How can a small helical protein grip a surface that mixes exposed strands, aromatic rings, histidines and a positively charged loop? It has to cover the greasy patches while offering partners to the polar groups it takes away from water. That is the problem posed here by a site on an IS200/IS605 family transposase from Cyanophyceae. All structures below are computed, so every effect on binding is a prediction rather than a measurement.

The target sequence is: MPEKYRHKTTSVTLINYHFVWIPKRRKKVLVGNVAIKLEELLYEKTKELECEILALEIMEDHVHLFVSCPPTLAPDQIMFRLKGYTSRVLRQEFPHLLRLPSMWTRSYFCGTAGDASSETIKKYIANQKTR

The starting 70-residue minibinder is: ENEVKKAFRKAIDIFKEFERKARENGSDDDLEKLLQELNEAYKEFEKLVKENGASSELLSFFIEIMILIQ

Computed backbone of the complex, before any changes:
């Protein structure tokens, strides 16, 4: 039997986080090409952090991220890295975002579902792709 | 039991208010305060779920509702 299909949960306990955060001044700036780029950046950066996006909803004026992360990363560290990276790149790519005093507010919501709920959330999120 | 449902409803109401204020151009301070209140309400909900031996699926259901009703 192939051992190469080892599940991360077996060797590392992952924590599922649900983050909600908003752009500064809450202008409806997360639209069109900005939203497309933000999605790319979030996938890129979460992968670099060894996290896995379980679901991502980019609304015009806030972001809803469900992500599975190593327990060595605190929520503040995850948000700091995601906000810092996306702020820098988005404002470089889309100059109209420079009108904001910053890309994001300092605040965010973070909820943890615990180990027992992670499989349920992952299944529902995967089914959301088709609609 | 009733405390778990009350905590669930309180957290959902705060989230709905956050969404409403976001759409109605509320101030950054108002939205940041609501996010802080949501964090506090969710932590209390999670605590009560564990203390009352309620199913952890309630936590998943809450989060699913946040995703679906946006």
């Amino acid at each position: 039997m192939p051992e190469k299909y080892r599940h991360k949960t077996t060797s590392v306990t992952l924590i599922n986080y649900h983050f909600v955060w908003i752009p500064k001044r809450r202008k409806k700036v997360l639209v069109g090409n900005v939203a497309i780029k933000l999605e790319e950046l979030l996938y890129e950066k979460t992968k670099e952090l060894e996290c896995e996006i379980l679901a991502l909803e980019i609304m015009e004026d806030h972001v809803h991220l469900f992500v599975s992360c190593p327990p060595t990363l605190a929520p503040d560290q995850i948000m700091f890295r995601l906000k810092g990276y996306t702020s820098r790149v988005l404002r470089q790519e889309f100059p109209h975002l420079l009108r904001l005093p910053s890309m994001w507010t300092r605040s965010y919501f973070c909820g943890t579902a615990g180990d027992a709920s992670s499989e349920t959330i992952k299944k529902y999120i995967a089914n959301q792709k088709t609609r | 039991e009733n405390e778990v449902k009350k905590a669930f409803r309180k957290a959902i109401d705060i989230f709905k208010e956050f969404e409403r204020k976001a759409r109605e151009n509320g101030s950054d301070d108002d939205l940041e305060k609501l996010l802080q209140e949501l964090n506090e309400a969710y932590k209390e909900f999670e605590k009560l779920v564990k203390e009352n031996g309620a199913s952890s699926e309630l936590l998943s259901f809450f989060i699913e509702i946040m995703i679906l009703i946006q």

The binder's first helix lays Phe15 and Phe18 against target His64, Val20 and Ile22. Its second runs along target residues 105 to 112, and its third meets target His18, Phe66 and Tyr124. Each variant is made from, and compared with, the best design so far, called the incumbent. Residues belong to the binder unless marked as the target's.

What happens on changing Lys21 to Tyr and Ile67 to Leu? Predicted affinity falls. In the starting design, Lys21 in the first helix only grazes target Arg26, and Ile67 in the third grazes target Glu57 and Ile125. The variant cannot be placed reliably, and such marginal contacts do not explain why.

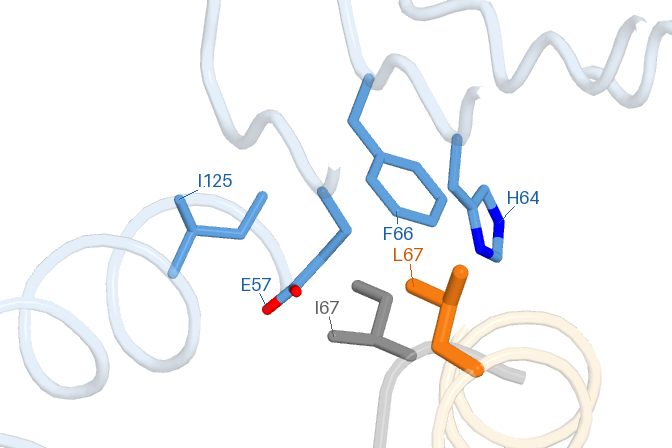
Ile67 to Leu, laid onto the earlier pose, with the old side chain gray, the new one orange and target Glu57, His64, Phe66 and Ile125 blue. Dashes in these pictures mark polar contacts in a single prediction; the description keeps to bonds found in a majority of the models.

How about Leu38 to Gln with Glu64 to Lys? This variant ranks lower, and its position on the target is uncertain. Leu38, in the second helix, rests on target Phe109, and Glu64, in the third, on target Tyr124. A polar amide may cover a phenyl ring less well than leucine, though the charge reversal could also matter.

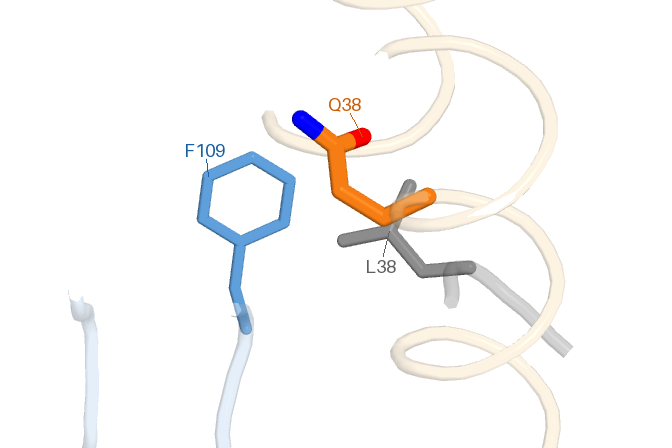
Leu38 to Gln beside target Phe109.

What follows from Glu32 to Arg and Ile67 to Glu? The result is a poorer predicted binder, without a dependable pose. Glu32, in the second helix, lies against target Thr105 and hydrogen bonds to target Ser107. Arginine cannot accept hydrogen bonds as glutamate does, which is one possible cause.

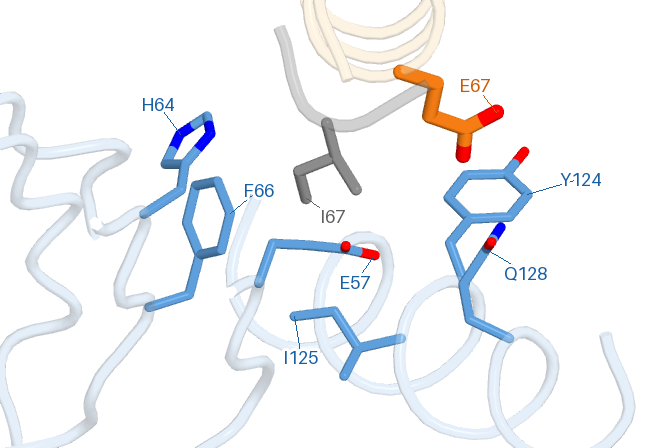
Ile67 to Glu, laid onto the earlier pose, near target Glu57, Phe66 and Ile125.

How do Leu38 to Ile and Glu64 to Gln fare? They are predicted to weaken binding, so the starting design remains the incumbent. No clear pose shows whether the contacts with target Phe109 and Tyr124 survive. Isoleucine branches closer to the backbone than leucine, so shape may matter as well as greasiness.

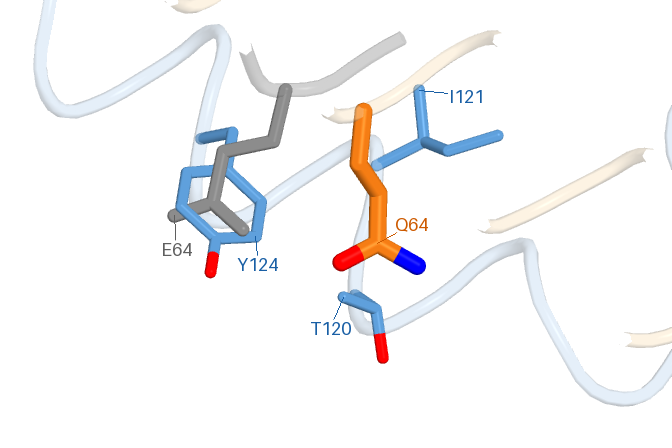
Glu64 to Gln near target Thr120, Ile121 and Tyr124.

What about Ala22 to Leu with Glu64 to Ile? Predicted affinity rises sharply, and both changes are kept. At the end of the first helix, Ala22 offers a backbone hydrogen bond to target Arg26, whereas Leu22 reaches target His62. Ile64 retains the contact with target Tyr124, and Glu32 gains hydrogen bonds to the backbone of target Arg106 and Ser107. Nonpolar cover for the two rings plausibly helps, but the credit cannot be divided.

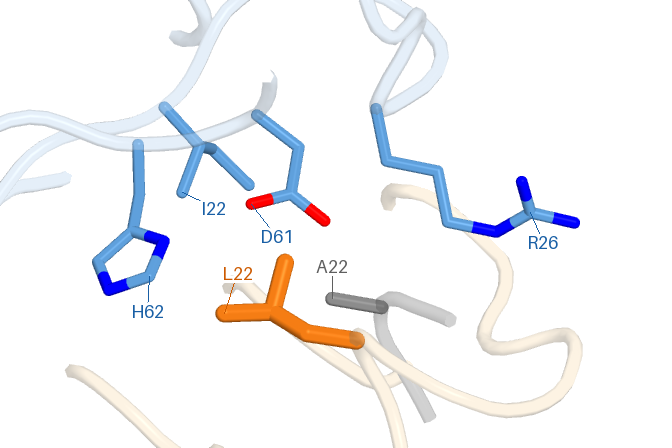
Ala22 to Leu among target Ile22, Arg26, Asp61 and His62.

How does this incumbent take Glu32 to Arg and Ile63 to Ala? The variant ranks far lower and has no trustworthy placement. It replaces the glutamate bonded to target Arg106 and Ser107, and shortens a third-helix side chain that covers target His18 and Ala113. Either loss could be costly.

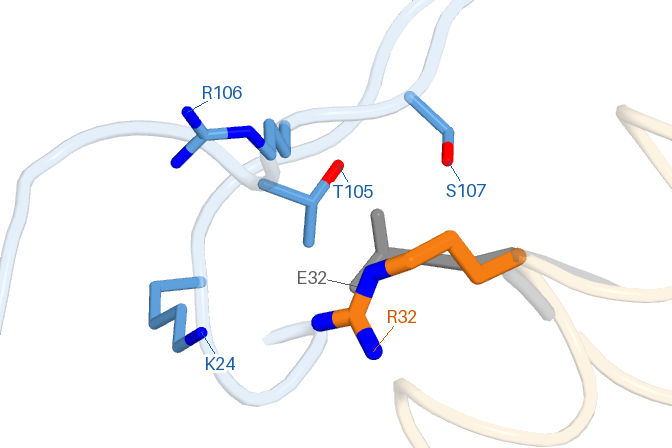
Glu32 to Arg, laid onto the earlier pose, near target Lys24, Thr105, Arg106 and Ser107.

What do Ser56 to Gln and Ile67 to Arg, both in the third helix, bring? They give a better predicted binder, the new incumbent. Position 56 loses its faint contact with target Gly114 and Asp115, and Arg67 merely brushes target Gln128, where isoleucine sat against both that residue and target Ile125. The binder shifts, however: Glu19 gains a hydrogen bond to target His64, and Leu58 settles on target Ala113 and Gly114, while some other contacts lapse. The benefit may come from this new seating.

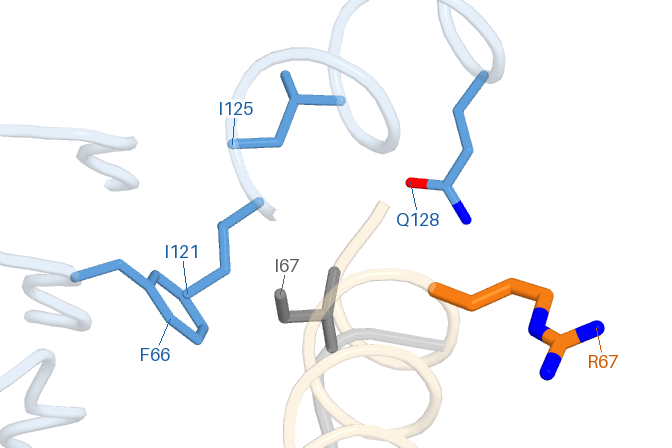
Ile67 to Arg near target Phe66, Ile121, Ile125 and Gln128.

Where do Leu35 to Val and Phe62 to Tyr lead? Predicted affinity falls steeply, and the pose becomes uncertain. In the incumbent, Leu35 meets target Tyr108, while Phe62 nestles among target residues including His18, Phe66, Ala113 and Ile121. That enclosure may have no room for a hydroxyl, and valine may be too short to replace leucine.

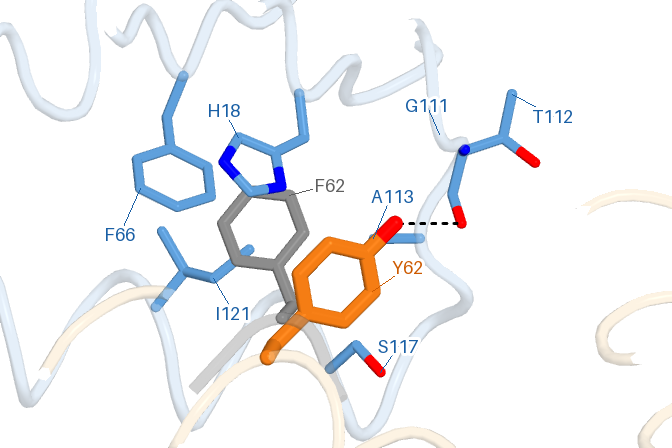
Phe62 to Tyr among target His18, Phe66, Ala113 and Ile121.

What is the effect of Glu19 to Leu with Met66 to Leu? The pair is predicted to weaken binding. Leu66 keeps methionine's contacts with target Phe66 and Ile125, but Leu19 cannot make glutamate's hydrogen bonds to target His62 and His64. Glu46 also lets go of target Thr112. The lost polar contacts seem the likelier cause.

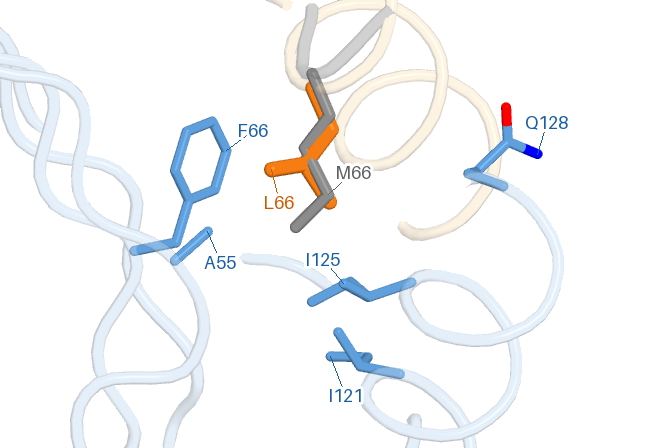
Met66 to Leu near target Phe66, Ile121 and Ile125.

And Leu22 to Asp with Asn25 to Trp? This variant ranks far lower, with no reliable binding arrangement. Leu22 lies against target Arg26, Asp61 and His62, so aspartate would probably face a like charge. In the following loop, tryptophan replaces an asparagine that hydrogen bonds to target Arg26.

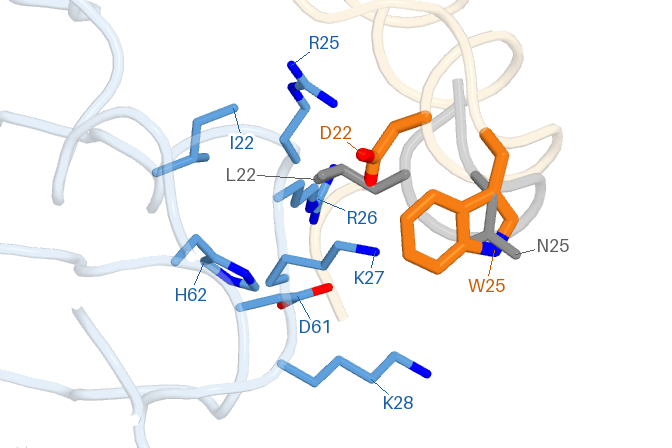
Leu22 to Asp and Asn25 to Trp near target Arg26, Asp61 and His62.

What comes of Leu22 to Ala and Arg67 to Leu? It is a much poorer predicted binder. Ala22 only skims target Lys27 and Asp61, and Leu67 skims target Glu57, His64 and Ile125. The binder moves, gaining some third-helix contacts but losing the bond from Glu19 to target His64. This fits a need for bulk at position 22, without isolating it.

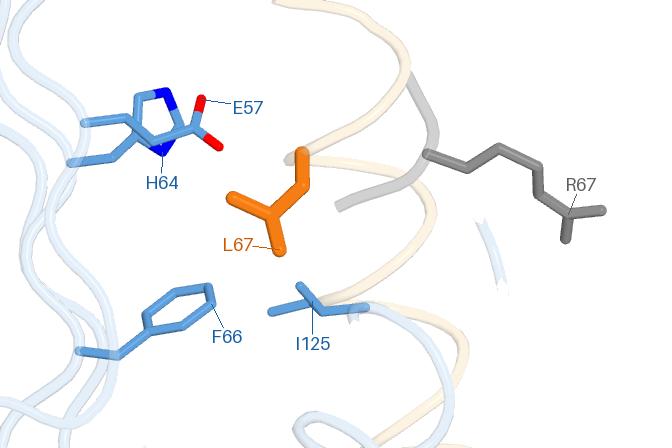
Arg67 to Leu, with the old binder laid onto the new pose, near target Glu57, His64, Phe66 and Ile125.

How does the design respond to Leu35 to Lys and Leu38 to Val? Predicted affinity falls a long way. The leucines touch target Tyr108 and Phe109, but neither replacement holds a steady contact, and the binder adopts a different pose. This nonpolar face of the second helix probably helps to position it.

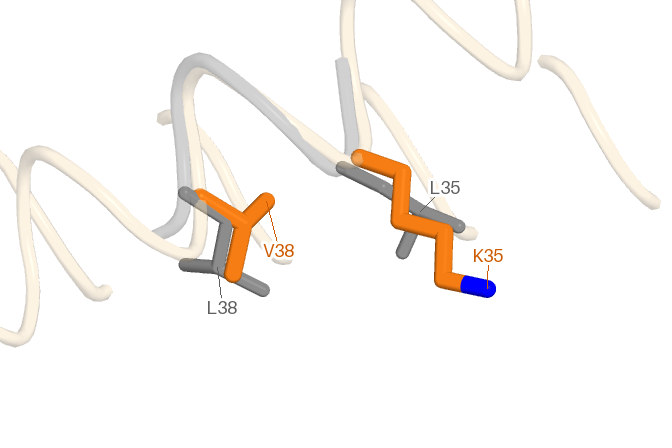
Leu35 to Lys and Leu38 to Val, with the old binder laid onto the new pose and no target residue close enough to draw.

What about Tyr42 to Ala with Leu58 to Lys? The variant ranks far lower and cannot be placed with confidence. Tyr42 does two jobs, covering target Phe109 and Gly111 and hydrogen bonding to the backbone of target Thr112. Alanine has neither ring nor hydroxyl, while lysine brings charge to where Leu58 meets target Ala113 and Gly114.

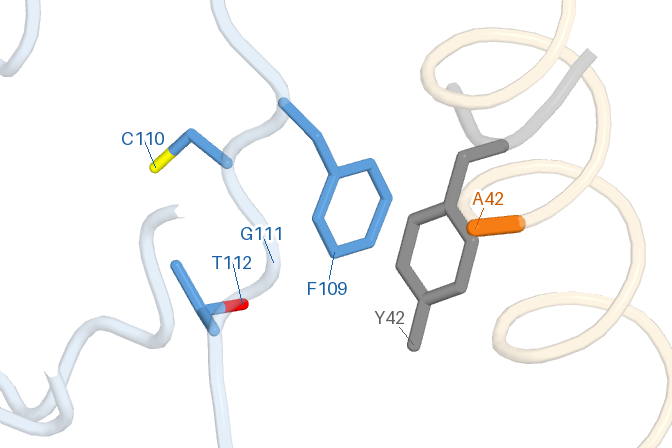
Tyr42 to Ala beside target Phe109, Cys110, Gly111 and Thr112.

What happens with Gln36 to Asn and Glu57 to Ser? They are predicted to strengthen binding, and both join the incumbent. Neither original residue touches the target consistently. Afterward, Asn36 in the second helix just reaches target Ser107, Ser57 in the third has no lasting partner, and hydrogen bonds from Asp28 and Glu46 to target Arg26 and Thr112 disappear. The contacts do not explain this gain.

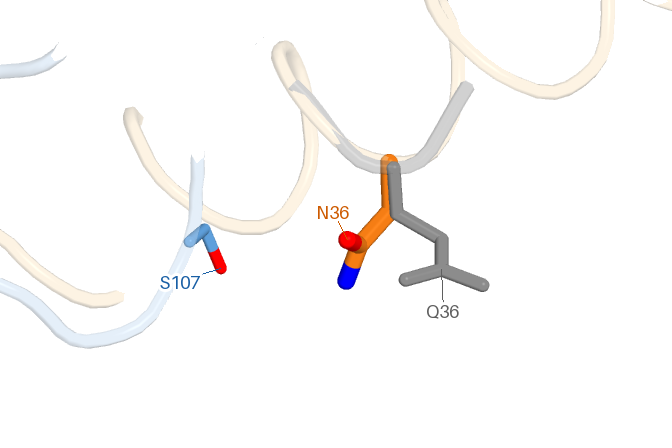
Gln36 to Asn beside target Ser107.

How do Ile63 to Gln and Gln70 to Ser compare? The variant ranks lower. Gln63 keeps isoleucine's contact with target Tyr124 and adds target Gln128, while the terminal residue loses a glancing contact with target Glu57. Phe62 also parts from target Tyr17, so the cost may lie in disturbing a neighbor.

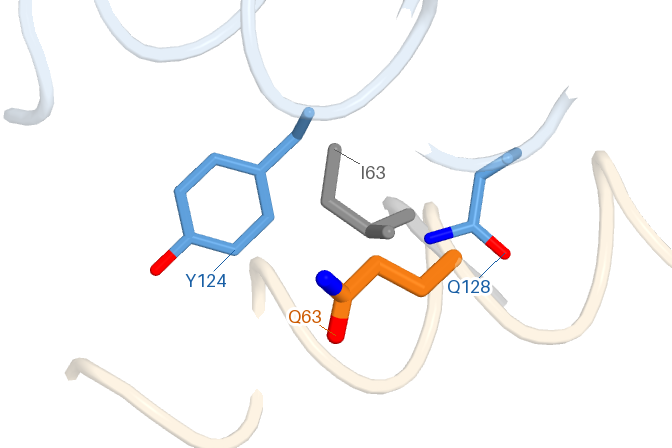
Ile63 to Gln beside target Tyr124 and Gln128.

What if Ile63 to Gln comes with Leu68 to Ala? Predicted affinity again falls. Position 63 still meets target Tyr124, and position 68 has no steady partner before or after. However, Phe62 loses target Tyr17 and His18, and Glu19 loses its bond to target His64. Suspicion rests on the shared glutamine, although it is never tested alone.

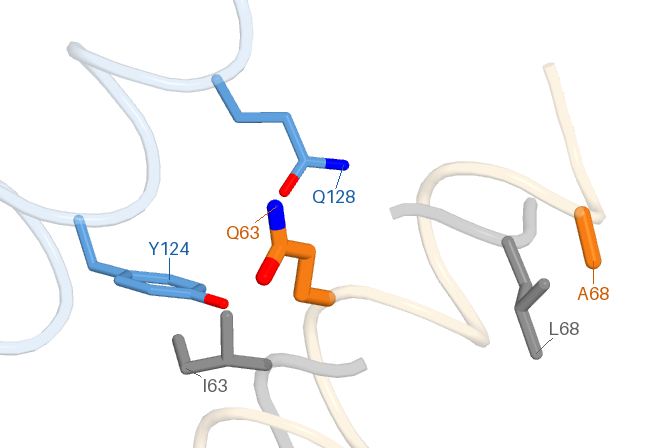
Ile63 to Gln and Leu68 to Ala, with target Tyr124 and Gln128.

What do Arg23 to Lys and Gly26 to Ala do? Predicted affinity is about the same, and the incumbent stays. Position 23 has no regular target contact in either form. Ala26, in the loop, gains a backbone hydrogen bond to target Arg26, and Glu46 regains one to target Thr112, so added hydrogen bonds need not raise a design's rank.

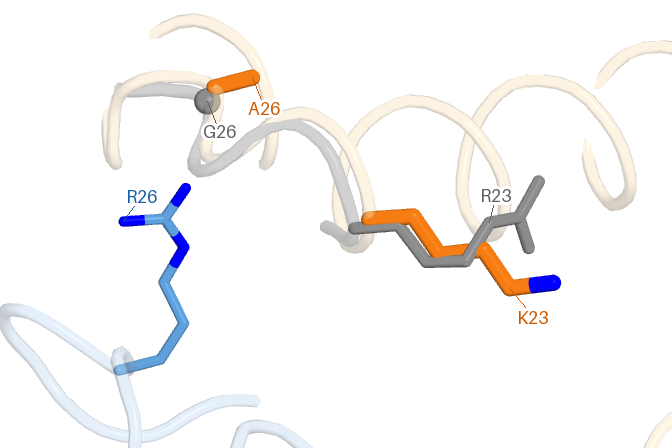
Gly26 to Ala and Arg23 to Lys, with target Arg26.

What follows from Leu35 to Gly and Gln70 to Ser? This is a far poorer predicted binder, with an unresolved pose. In the incumbent, Leu35 rests on target Ser107, whereas Gln70 hardly reaches target Glu57. Glycine removes the side chain and tends to destabilize helices, making it the more plausible cause.

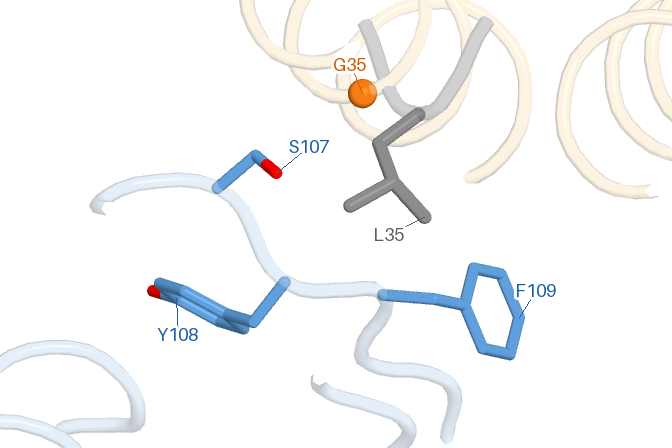
Leu35 to Gly near target Ser107, Tyr108 and Phe109.

The best design overall carries Ala22 to Leu, Gln36 to Asn, Ser56 to Gln, Glu57 to Ser, Glu64 to Ile and Ile67 to Arg. It ranks far higher than the start, and its interface is predicted with confidence.

Its sequence is: ENEVKKAFRKAIDIFKEFERKLRENGSDDDLEKLLNELNEAYKEFEKLVKENGASQSLLSFFIIIMRLIQ

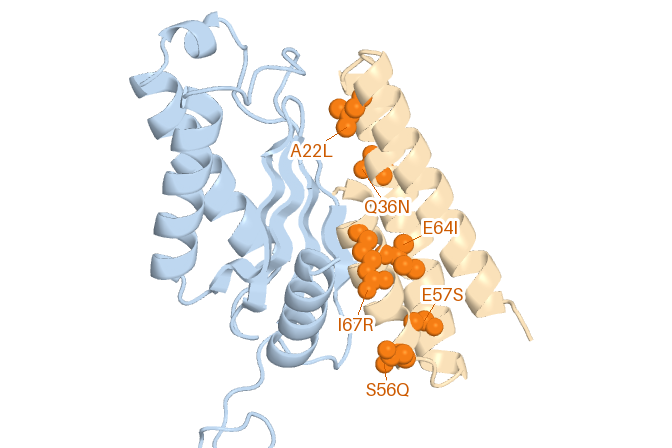
The whole final complex, with the target pale blue, the binder pale orange and side chains that differ from the start as orange spheres.

The predictions favor nonpolar contact from all three helices, though paired changes make each residue's role an inference. In the first helix, Phe15 and Phe18 cover target His64, Val20 and Ile22, and a leucine at 22 reaches target Asp61 and His62. In the second, leucines at 35 and 38 and tyrosine at 42 follow the target from Ser107 to Thr112. In the third, Phe62 sits among target His18, Phe66 and Ile121, supported by nonpolar side chains at 58, 63 and 66. The favored polar groups have specific partners: Glu19 with target His62 and His64, Glu32 with target Ser107, and Asn39 and Tyr42 with the target backbone.

The predictions argue against shrinking or charging positions 22 and 35, replacing Leu38 with a polar or beta-branched residue, removing the ring at 42, adding a hydroxyl at 62, placing polar residues at 58 or 63, and giving up the glutamate at 19 or 32. They also favor exploring the margins of the interface, where changes with little direct contact can still raise predicted affinity.